Mutating a minibinder against a retron polymerase

The target, a bacterial retron-type RNA-directed DNA polymerase or one domain of it: MTLHPKKTKIAYCKGSRNKGDYPVISFDFLGYTFKPRLCRNRKGEYFVNFTPAISRKSAKKVREKIASWSILRNSKANLNAIAYYSRAILQGWKNYYGKYGRAKLKHVLLYLNAKLAKWAKRKYKRLKTKSQAIRWVIGYQQREPKLFVHWILLSETVG

The starting minibinder, 84 residues long: NPPSEGEILNLNQTLDELVRLAEEFGPVSSTDMLMVMARVSKRSRFKTEHEARLFRDLIAKVFAQKTINGEIMRRLVAEIRAKQ

Here is the predicted structure of the unmutated complex.
């Protein structure tokens, strides 16, 4: 259940005075990755840089789950139906993976916007290019930012 | 958003601040303490690579815990101070 220490790797921070290999420090814990890195600034001061964020393995599972949604391949479905279908699972991911390192989760959930653009291109023949479909999705998100849970997350100011 | 707040901390000040936070907000999960440490690290600066490695070692020690309180953080910090 709990992630095991044997999956931990230590990352070497570029800019160290040493040329040799150093252990990689990376902790995967409960779907998060912690990557503390030793760094040096222009003043010659040393520091540790790290930000916890959704793990690579968990991000892959999220994308695979989205890819499994057959409604995204149904041109007869409307956007509200897709949003309703997705609501509970997107809210769960926002609640769990959005607690720390939200920027990484936002990036993962852009995958759903790409899938929505592909769906829209199939459904609306006036959308002749991928770029037009992407703009259509972004335009819809701007007009209805609360329609999808992940649009609420994506519309937040980065901080 | 604005830059991180608070004074720049050396190693000993960083260790003191983490003990204070663990005493004030503990018991908390090791994950929540690691998030606190991530925020404190933004304003922590060290004179030597050895000191930065000691702080990194503290991060690893906290990760190995399930729960962090003031007593546990004091013990881990004491182990780090012994290596200075």
């Amino acid at each position: 259940m709990t992630l095991h220490p044997k999956k931990t790797k230590i990352a070497y921070c570029k800019g160290s005075r040493n040329k040799g290999d150093y252990p990689v420090i990376s902790f995967d814990f409960l779907g998060y990755t912690f990557k503390p890195r030793l760094c040096r600034n222009r003043k010659g001061e040393y520091f540790v840089n790290f930000t916890p964020a959704i793990s690579r393995k968990s991000a892959k599972k999220v994308r695979e789950k989205i890819a499994s949604w057959s409604i995204l391949r149904n041109s007869k479905a409307n956007l509200n139906a897709i949003a309703y279908y997705s609501r509970a699972i997107l809210q769960g991911w926002k609640n769990y993976y959005g607690k720390y390192g939200r920027a990484k989760l936002k990036h993962v959930l852009l995958y759903l916007n790409a899938k929505l653009a592909k769906w829209a291109k199939r459904k609306y023949k006036r959308l002749k290019t991928k770029s037009q479909a992407i703009r259509w999705v972004i335009g819809y998100q701007q007009r209805e930012p609360k329609l999808f849970v992940h649009w609420i997350l994506l519309s937040e100011t980065v901080g | 958003n604005p830059p991180s707040e608070g004074e720049i901390l050396n190693l000993n000040q960083t260790l003191d601040e983490l003990v204070r936070l663990a005493e004030e907000f503990g018991p908390v999960s090791s994950t929540d303490m690691l998030m606190v440490m991530a925020r404190v690290s933004k304003r922590s600066r060290f004179k030597t690579e050895h000191e930065a490695r000691l702080f990194r070692d503290l991060i690893a020690k906290v990760f190995a815990q399930k729960t962090i309180n003031g007593e546990i953080m004091r013990r881990l910090v004491a182990e780090i101070r012994a290596k200075q």

The site is a stretch of target strands and loops rich in aromatic and aliphatic side chains, among them Phe27, Phe29, Phe34, Leu38, Tyr46, Phe47 and Phe50. The binder meets it with helix 2, helix 3 and the loop between them. All structures and binding changes here are computed predictions, not observations. Each mutant is made from, and compared with, the current lead, which at first is the starting design.

1. Binder Asp57, in helix 3, has no steady contact with the target. Does glutamate in place of Asp57 improve affinity? Result: No, predicted affinity is steady, and the lead is unchanged. Glutamate also finds no lasting partner, so keeping the charge while lengthening the side chain probably alters little that the target can sense.

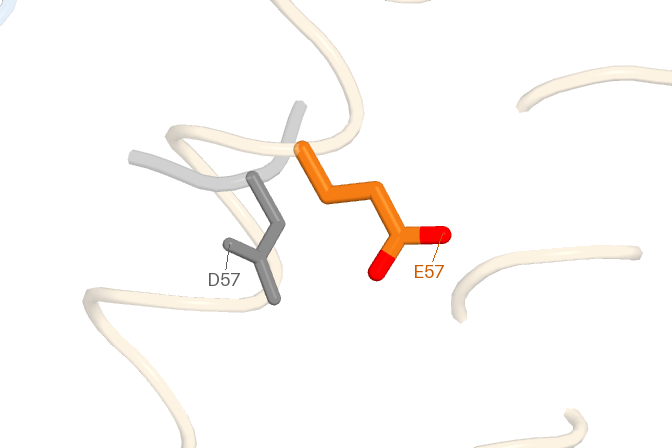
Glutamate in place of Asp57, with no target residue near enough to draw; close-ups show the old side chain gray, the new one orange and any target residues blue. Here and below, any dashes link polar atoms that lie close in one sampled model; the text goes by what most predictions agree on, which may be fewer bonds.

2. Binder Arg45, in the connecting loop, lies against target Glu45 and Phe47. Evaluate tyrosine in place of Arg45: better binder, worse binder, or equivalent? Result: A worse binder, by prediction, and it is set aside. The mutant cannot be placed reliably on the target, so its contacts are unknown. Arginine may suit this spot because it offers a long, flexible stem to the aromatic ring and a positive charge near the glutamate.

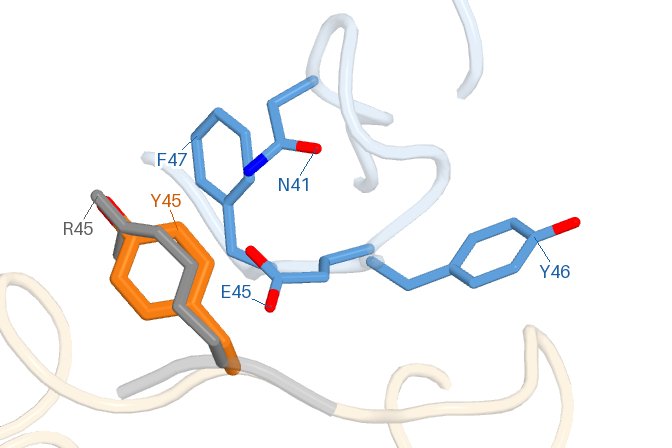
Tyrosine in place of Arg45, with target Asn41, Glu45, Tyr46 and Phe47.

3. The lead still has Arg45 beside target Glu45 and Phe47. True or false: alanine in place of Arg45 makes a weaker binder. Result: True, modelled binding weakens, and arginine stays. Again no dependable pose emerges. Since a large ring and a small methyl group both fall short, the position seems to need something more specific than size, perhaps arginine's combination of reach and charge.

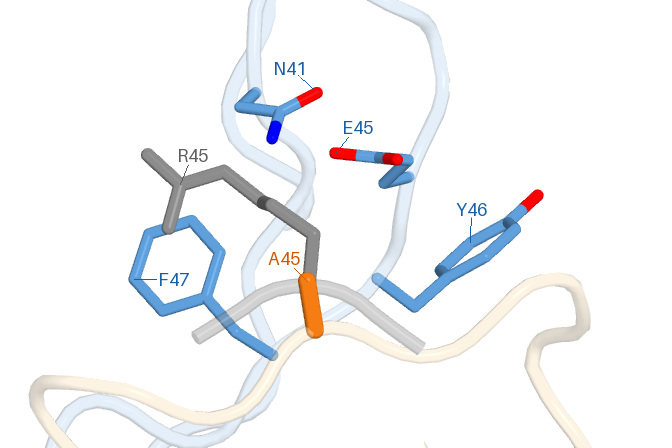
Alanine in place of Arg45, with target Asn41, Glu45, Tyr46 and Phe47.

4. Binder Arg56, in helix 3, rests on target Ile25, Pro36 and Leu38. Does leucine in place of Arg56 leave binding intact? Result: Yes, and it improves predicted binding, so this mutant becomes the current lead. The pose shifts, and leucine settles among target Tyr22, Leu38 and Val48. Binder Met35 gains target Phe29, and binder Ile59 gains target Ile25. This largely nonpolar patch probably prefers a hydrocarbon side chain to a charged one that must shed water to fit.

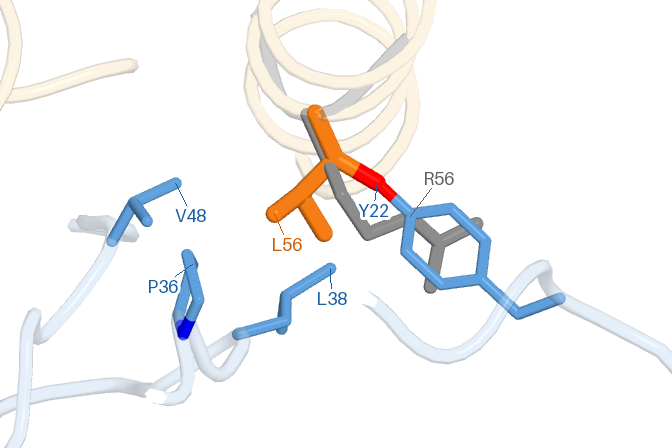
Leucine in place of Arg56, with target Tyr22, Pro36, Leu38 and Val48 and the old binder laid onto the new pose.

5. In the current lead, binder Leu34 in helix 2 contacts target Phe27. Does isoleucine in place of Leu34 sacrifice binding strength? Result: Yes, computed strength falls, and leucine is kept. The binder shifts, isoleucine meets target Phe34 instead, and binder Met35 loses target Phe29. The two side chains are equally large and similarly greasy, so shape is the likely cause: isoleucine branches closer to the backbone.

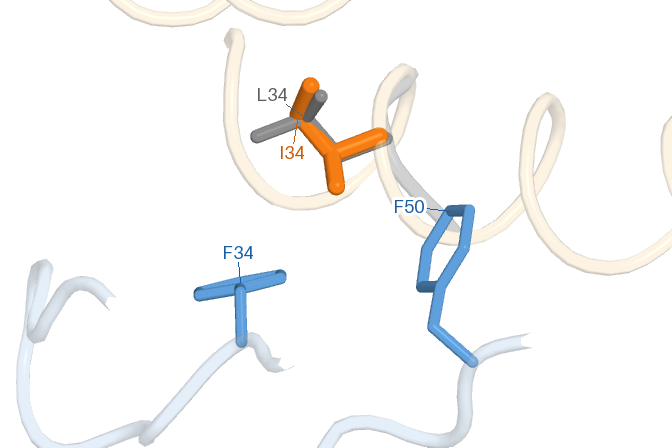
Isoleucine in place of Leu34, with target Phe34 and Phe50 and the old binder laid onto the new pose.

6. Binder Glu49, in helix 3, leans on target Tyr46. Would you expect aspartate in place of Glu49 to help the binder engage the target? Result: No, it is predicted to hinder engagement and is dropped. Aspartate still reaches the tyrosine, but the pose moves. Binder Leu34, Met35 and Ile59 lose target Phe27, Phe29 and Ile25, respectively. Meanwhile binder Met35 picks up target Pro52 and Tyr100, and binder Phe63 picks up target Phe29. The trade is apparently a poor one, though the local contact does not explain why it happens.

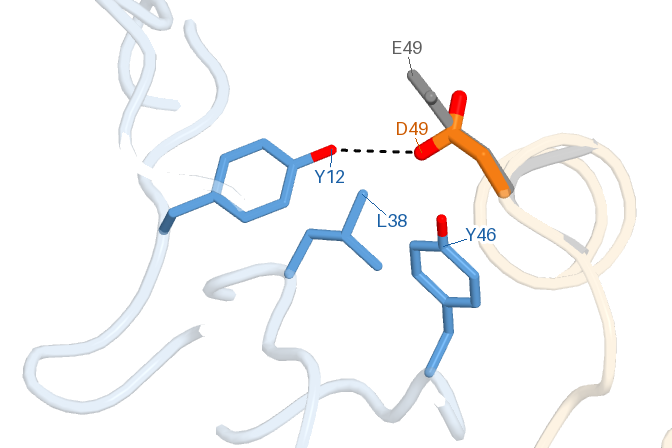
Aspartate in place of Glu49, with target Tyr12, Leu38 and Tyr46 and the old binder laid onto the new pose.

7. Binder Phe46, in the connecting loop, makes a backbone-to-backbone hydrogen bond with target Tyr46 and nestles against that residue and target Phe47. Binder Ala60, in helix 3, touches target Ile25. Do valine in place of Phe46 and isoleucine in place of Ala60 together improve affinity? Result: No, predicted affinity drops, and neither is kept. The mutant's position on the target is uncertain. Losing the ring could loosen the loop, or isoleucine could crowd target Ile25, but the two effects cannot be separated.

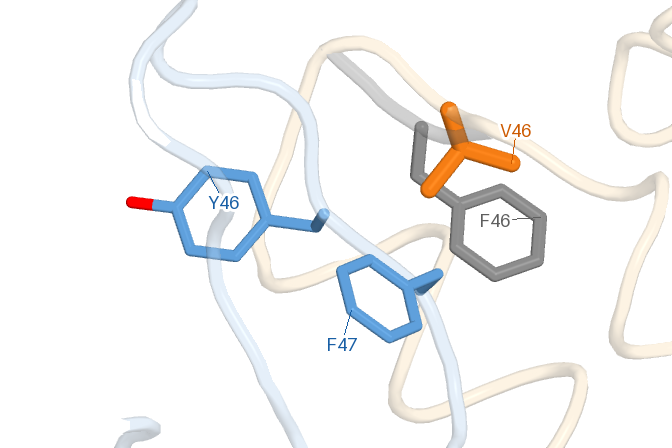
Valine in place of Phe46, with target Tyr46 and Phe47.

8. Binder Ala38, in helix 2, touches target Phe50. Is the mutant with phenylalanine in place of Ala38 better, worse, or equivalent? Result: A better binder in the prediction, and the new lead. The ring keeps target Phe50 and adds target Phe34, Pro52 and Tyr100, while binder Phe63 gains target Ile25. Phenylalanine probably fills an aromatic hollow that alanine leaves mostly empty, burying more nonpolar surface.

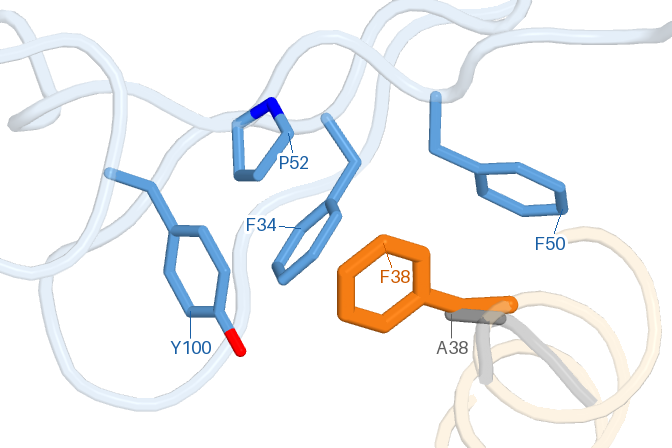
Phenylalanine in place of Ala38, with target Phe34, Phe50, Pro52 and Tyr100.

9. Binder Ile59, in helix 3, sits against target Ile25, Pro36 and Phe50. True or false: leucine in place of Ile59 weakens binding. Result: True, binding is computed to weaken, so isoleucine remains. Leucine holds target Pro36 and Phe50 but loses target Ile25, as do binder Ala60 and Phe63. Here the branch near the backbone seems to be the useful one. At position 34 the preference is the reverse, so the choice between these isomers depends on the surroundings.

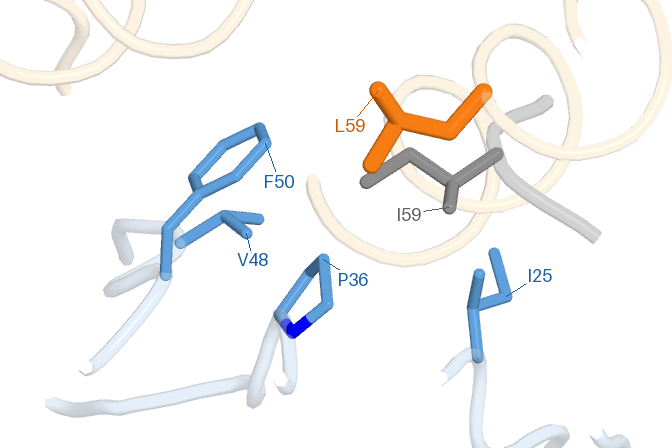
Leucine in place of Ile59, with target Ile25, Pro36, Val48 and Phe50.

10. Binder Glu5, in a loop near the N-terminus, has no steady target contact, while binder Phe63, in helix 3, lies on target Ile25 and Phe27. Do aspartate in place of Glu5 and asparagine in place of Phe63 leave binding intact? Result: Yes, and predicted binding improves, so both pass into the current lead. Asp5 makes no steady contact either, and Asn63 only grazes target Ile25, Ser26 and Phe27. These lighter contacts do not explain the gain, and neither mutation can be credited alone.

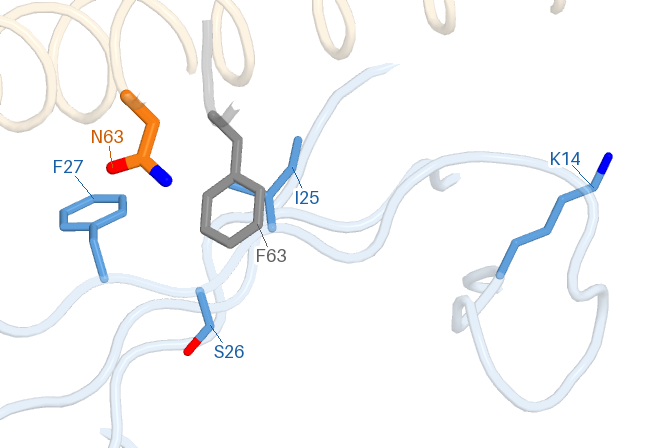
Asparagine in place of Phe63, with target Lys14, Ile25, Ser26 and Phe27.

11. Binder Asn1, at the N-terminus, brushes target Thr8. Binder Arg53, in helix 3, contacts target Tyr22 and lies near the like charge of target Lys14. Do serine in place of Asn1 and glutamine in place of Arg53 sacrifice binding strength? Result: No, modelled strength is preserved, and the lead stays as it is. Ser1 has no steady contact, Gln53 just skims target Leu38, and binder Leu56 loses target Tyr22. Relief from charge repulsion may be offset by the lost packing on the tyrosine.

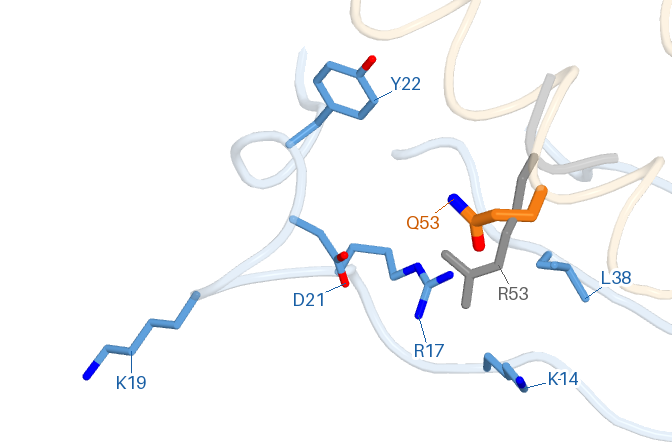
Glutamine in place of Arg53, with target Lys14, Arg17, Lys19, Asp21, Tyr22 and Leu38.

12. The lead retains Asn1 and its faint contact with target Thr8. Would you expect lysine in place of Asn1 to help engagement? Result: No, predicted engagement seems unaffected, and the mutation is not adopted. Lysine finds no steady partner, and binder Arg53 is no longer close to target Lys14. As with serine, the indifference suggests that this chain end contributes little.

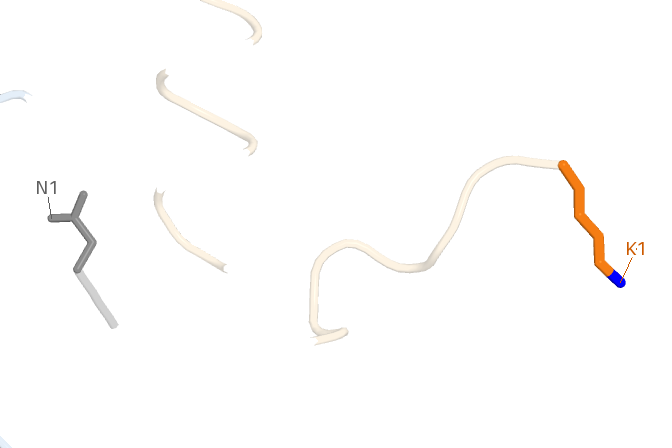
Lysine in place of Asn1, with the old binder laid onto the new pose and no target residue near enough to draw.

13. Binder Glu49 now forms a salt bridge with target Lys14 and touches target Leu38 and Tyr46. Binder Leu56 contacts target Tyr22, Pro36, Leu38 and Val48. Do asparagine in place of Glu49 and phenylalanine in place of Leu56 improve affinity? Result: No, computed affinity holds steady, and the lead stands. Asn49 keeps only target Tyr46, while Phe56 spreads over target Pro23, Ile25, Pro36 and Leu38. Binder Ala52 loses target Leu38, and binder Arg53 is no longer near target Lys14. Gains and losses may cancel, but the salt bridge appears dispensable in this pairing.

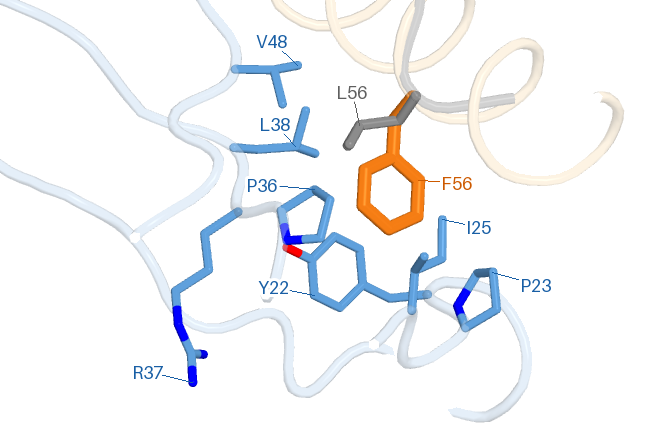
Phenylalanine in place of Leu56, with target Tyr22, Pro23, Ile25, Pro36, Leu38 and Val48.

14. Binder Ser44, in the connecting loop, lightly touches target Tyr46 and Phe47. Evaluate tyrosine in place of Ser44: better, worse, or equivalent? Result: Equivalent, as predicted binding goes, so serine stays. The new ring merely grazes target Phe47. Binder Ile8, Ala52 and Ile59 gain target Glu45, Tyr46 and Val48, respectively, while binder Phe46 loses target Phe47 and binder Leu56 loses target Leu38. A large ring probably adds little without a hollow to fill.

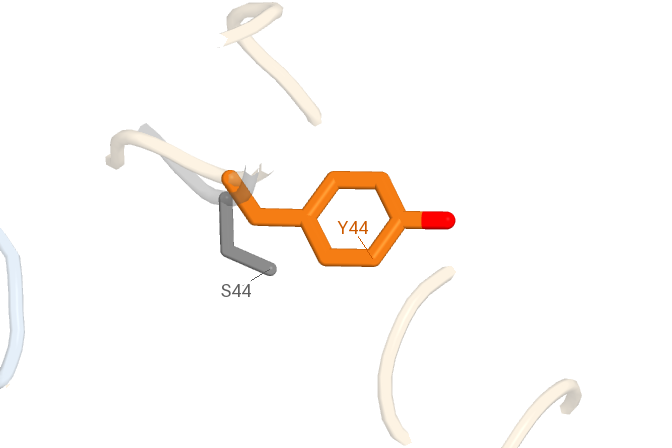
Tyrosine in place of Ser44, with no target residue near enough to draw.

15. In helix 2, binder Asp32 brushes target Phe29, and binder Leu34 rests on target Phe27. True or false: serine in place of Asp32, together with aspartate in place of Leu34, makes a weaker binder. Result: True, it is predicted to be far weaker, and both mutations are discarded. Ser32 has no steady contact, Asp34 still lies against target Phe27, and binder Phe38 loses target Tyr100. Pressing a carboxylate against a nonpolar ring is a likely cost, though the serine may share the blame.

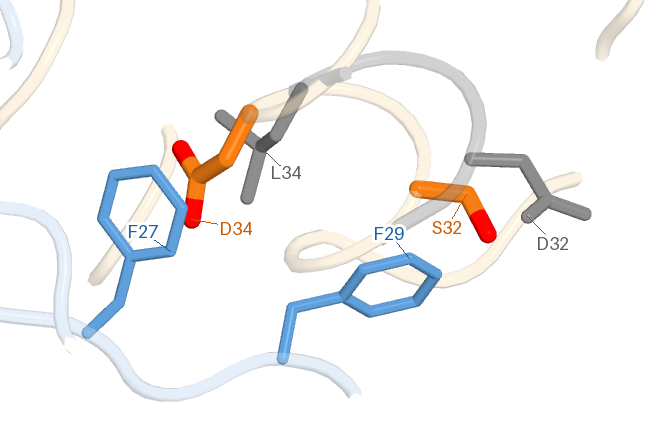
Aspartate in place of Leu34 and serine in place of Asp32, with target Phe27 and Phe29.

The best design overall is mutant 10, which carries Asp5, Phe38, Leu56 and Asn63. It is predicted to bind far better than the start, and its interface is modelled with confidence.

Its sequence: NPPSDGEILNLNQTLDELVRLAEEFGPVSSTDMLMVMFRVSKRSRFKTEHEARLFLDLIAKVNAQKTINGEIMRRLVAEIRAKQ

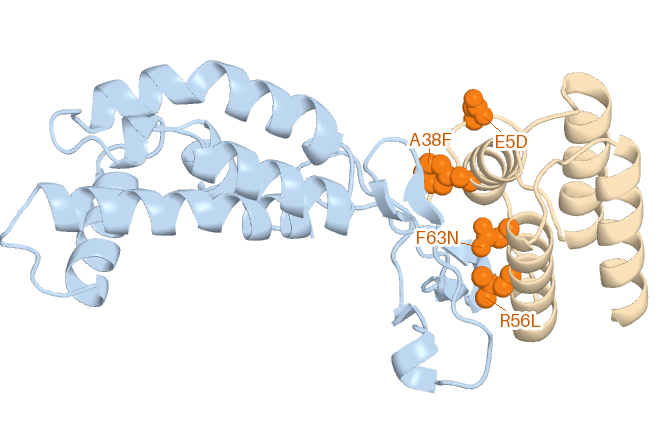
The whole final complex, with the target pale blue, the binder pale orange and the side chains that differ from the start as orange spheres.

The predictions favor a binder that covers this target's nonpolar surface with well-shaped side chains. On helix 2, they favor phenylalanine at 38 for the hollow of target Phe34, Phe50, Pro52 and Tyr100, and leucine at 34 against target Phe27, with binder Thr31 and Met35 covering target Phe29. On helix 3, they favor a sizeable nonpolar residue at 56 beside target Leu38, and isoleucine at 59 across target Ile25, Pro36 and Phe50. In the loop, they favor keeping Arg45 and, less certainly, Phe46, whose backbone pairs with target Tyr46.

Binder positions 1, 44, 53 and 57 tolerate the changes tried, and position 63 need not be aromatic, at least alongside Asp5. The changes to avoid, on these predictions, are swapping leucine and isoleucine at 34 or 59, returning arginine to 56, placing tyrosine or alanine at 45 or aspartate at 49, and probably putting a negative charge at 34.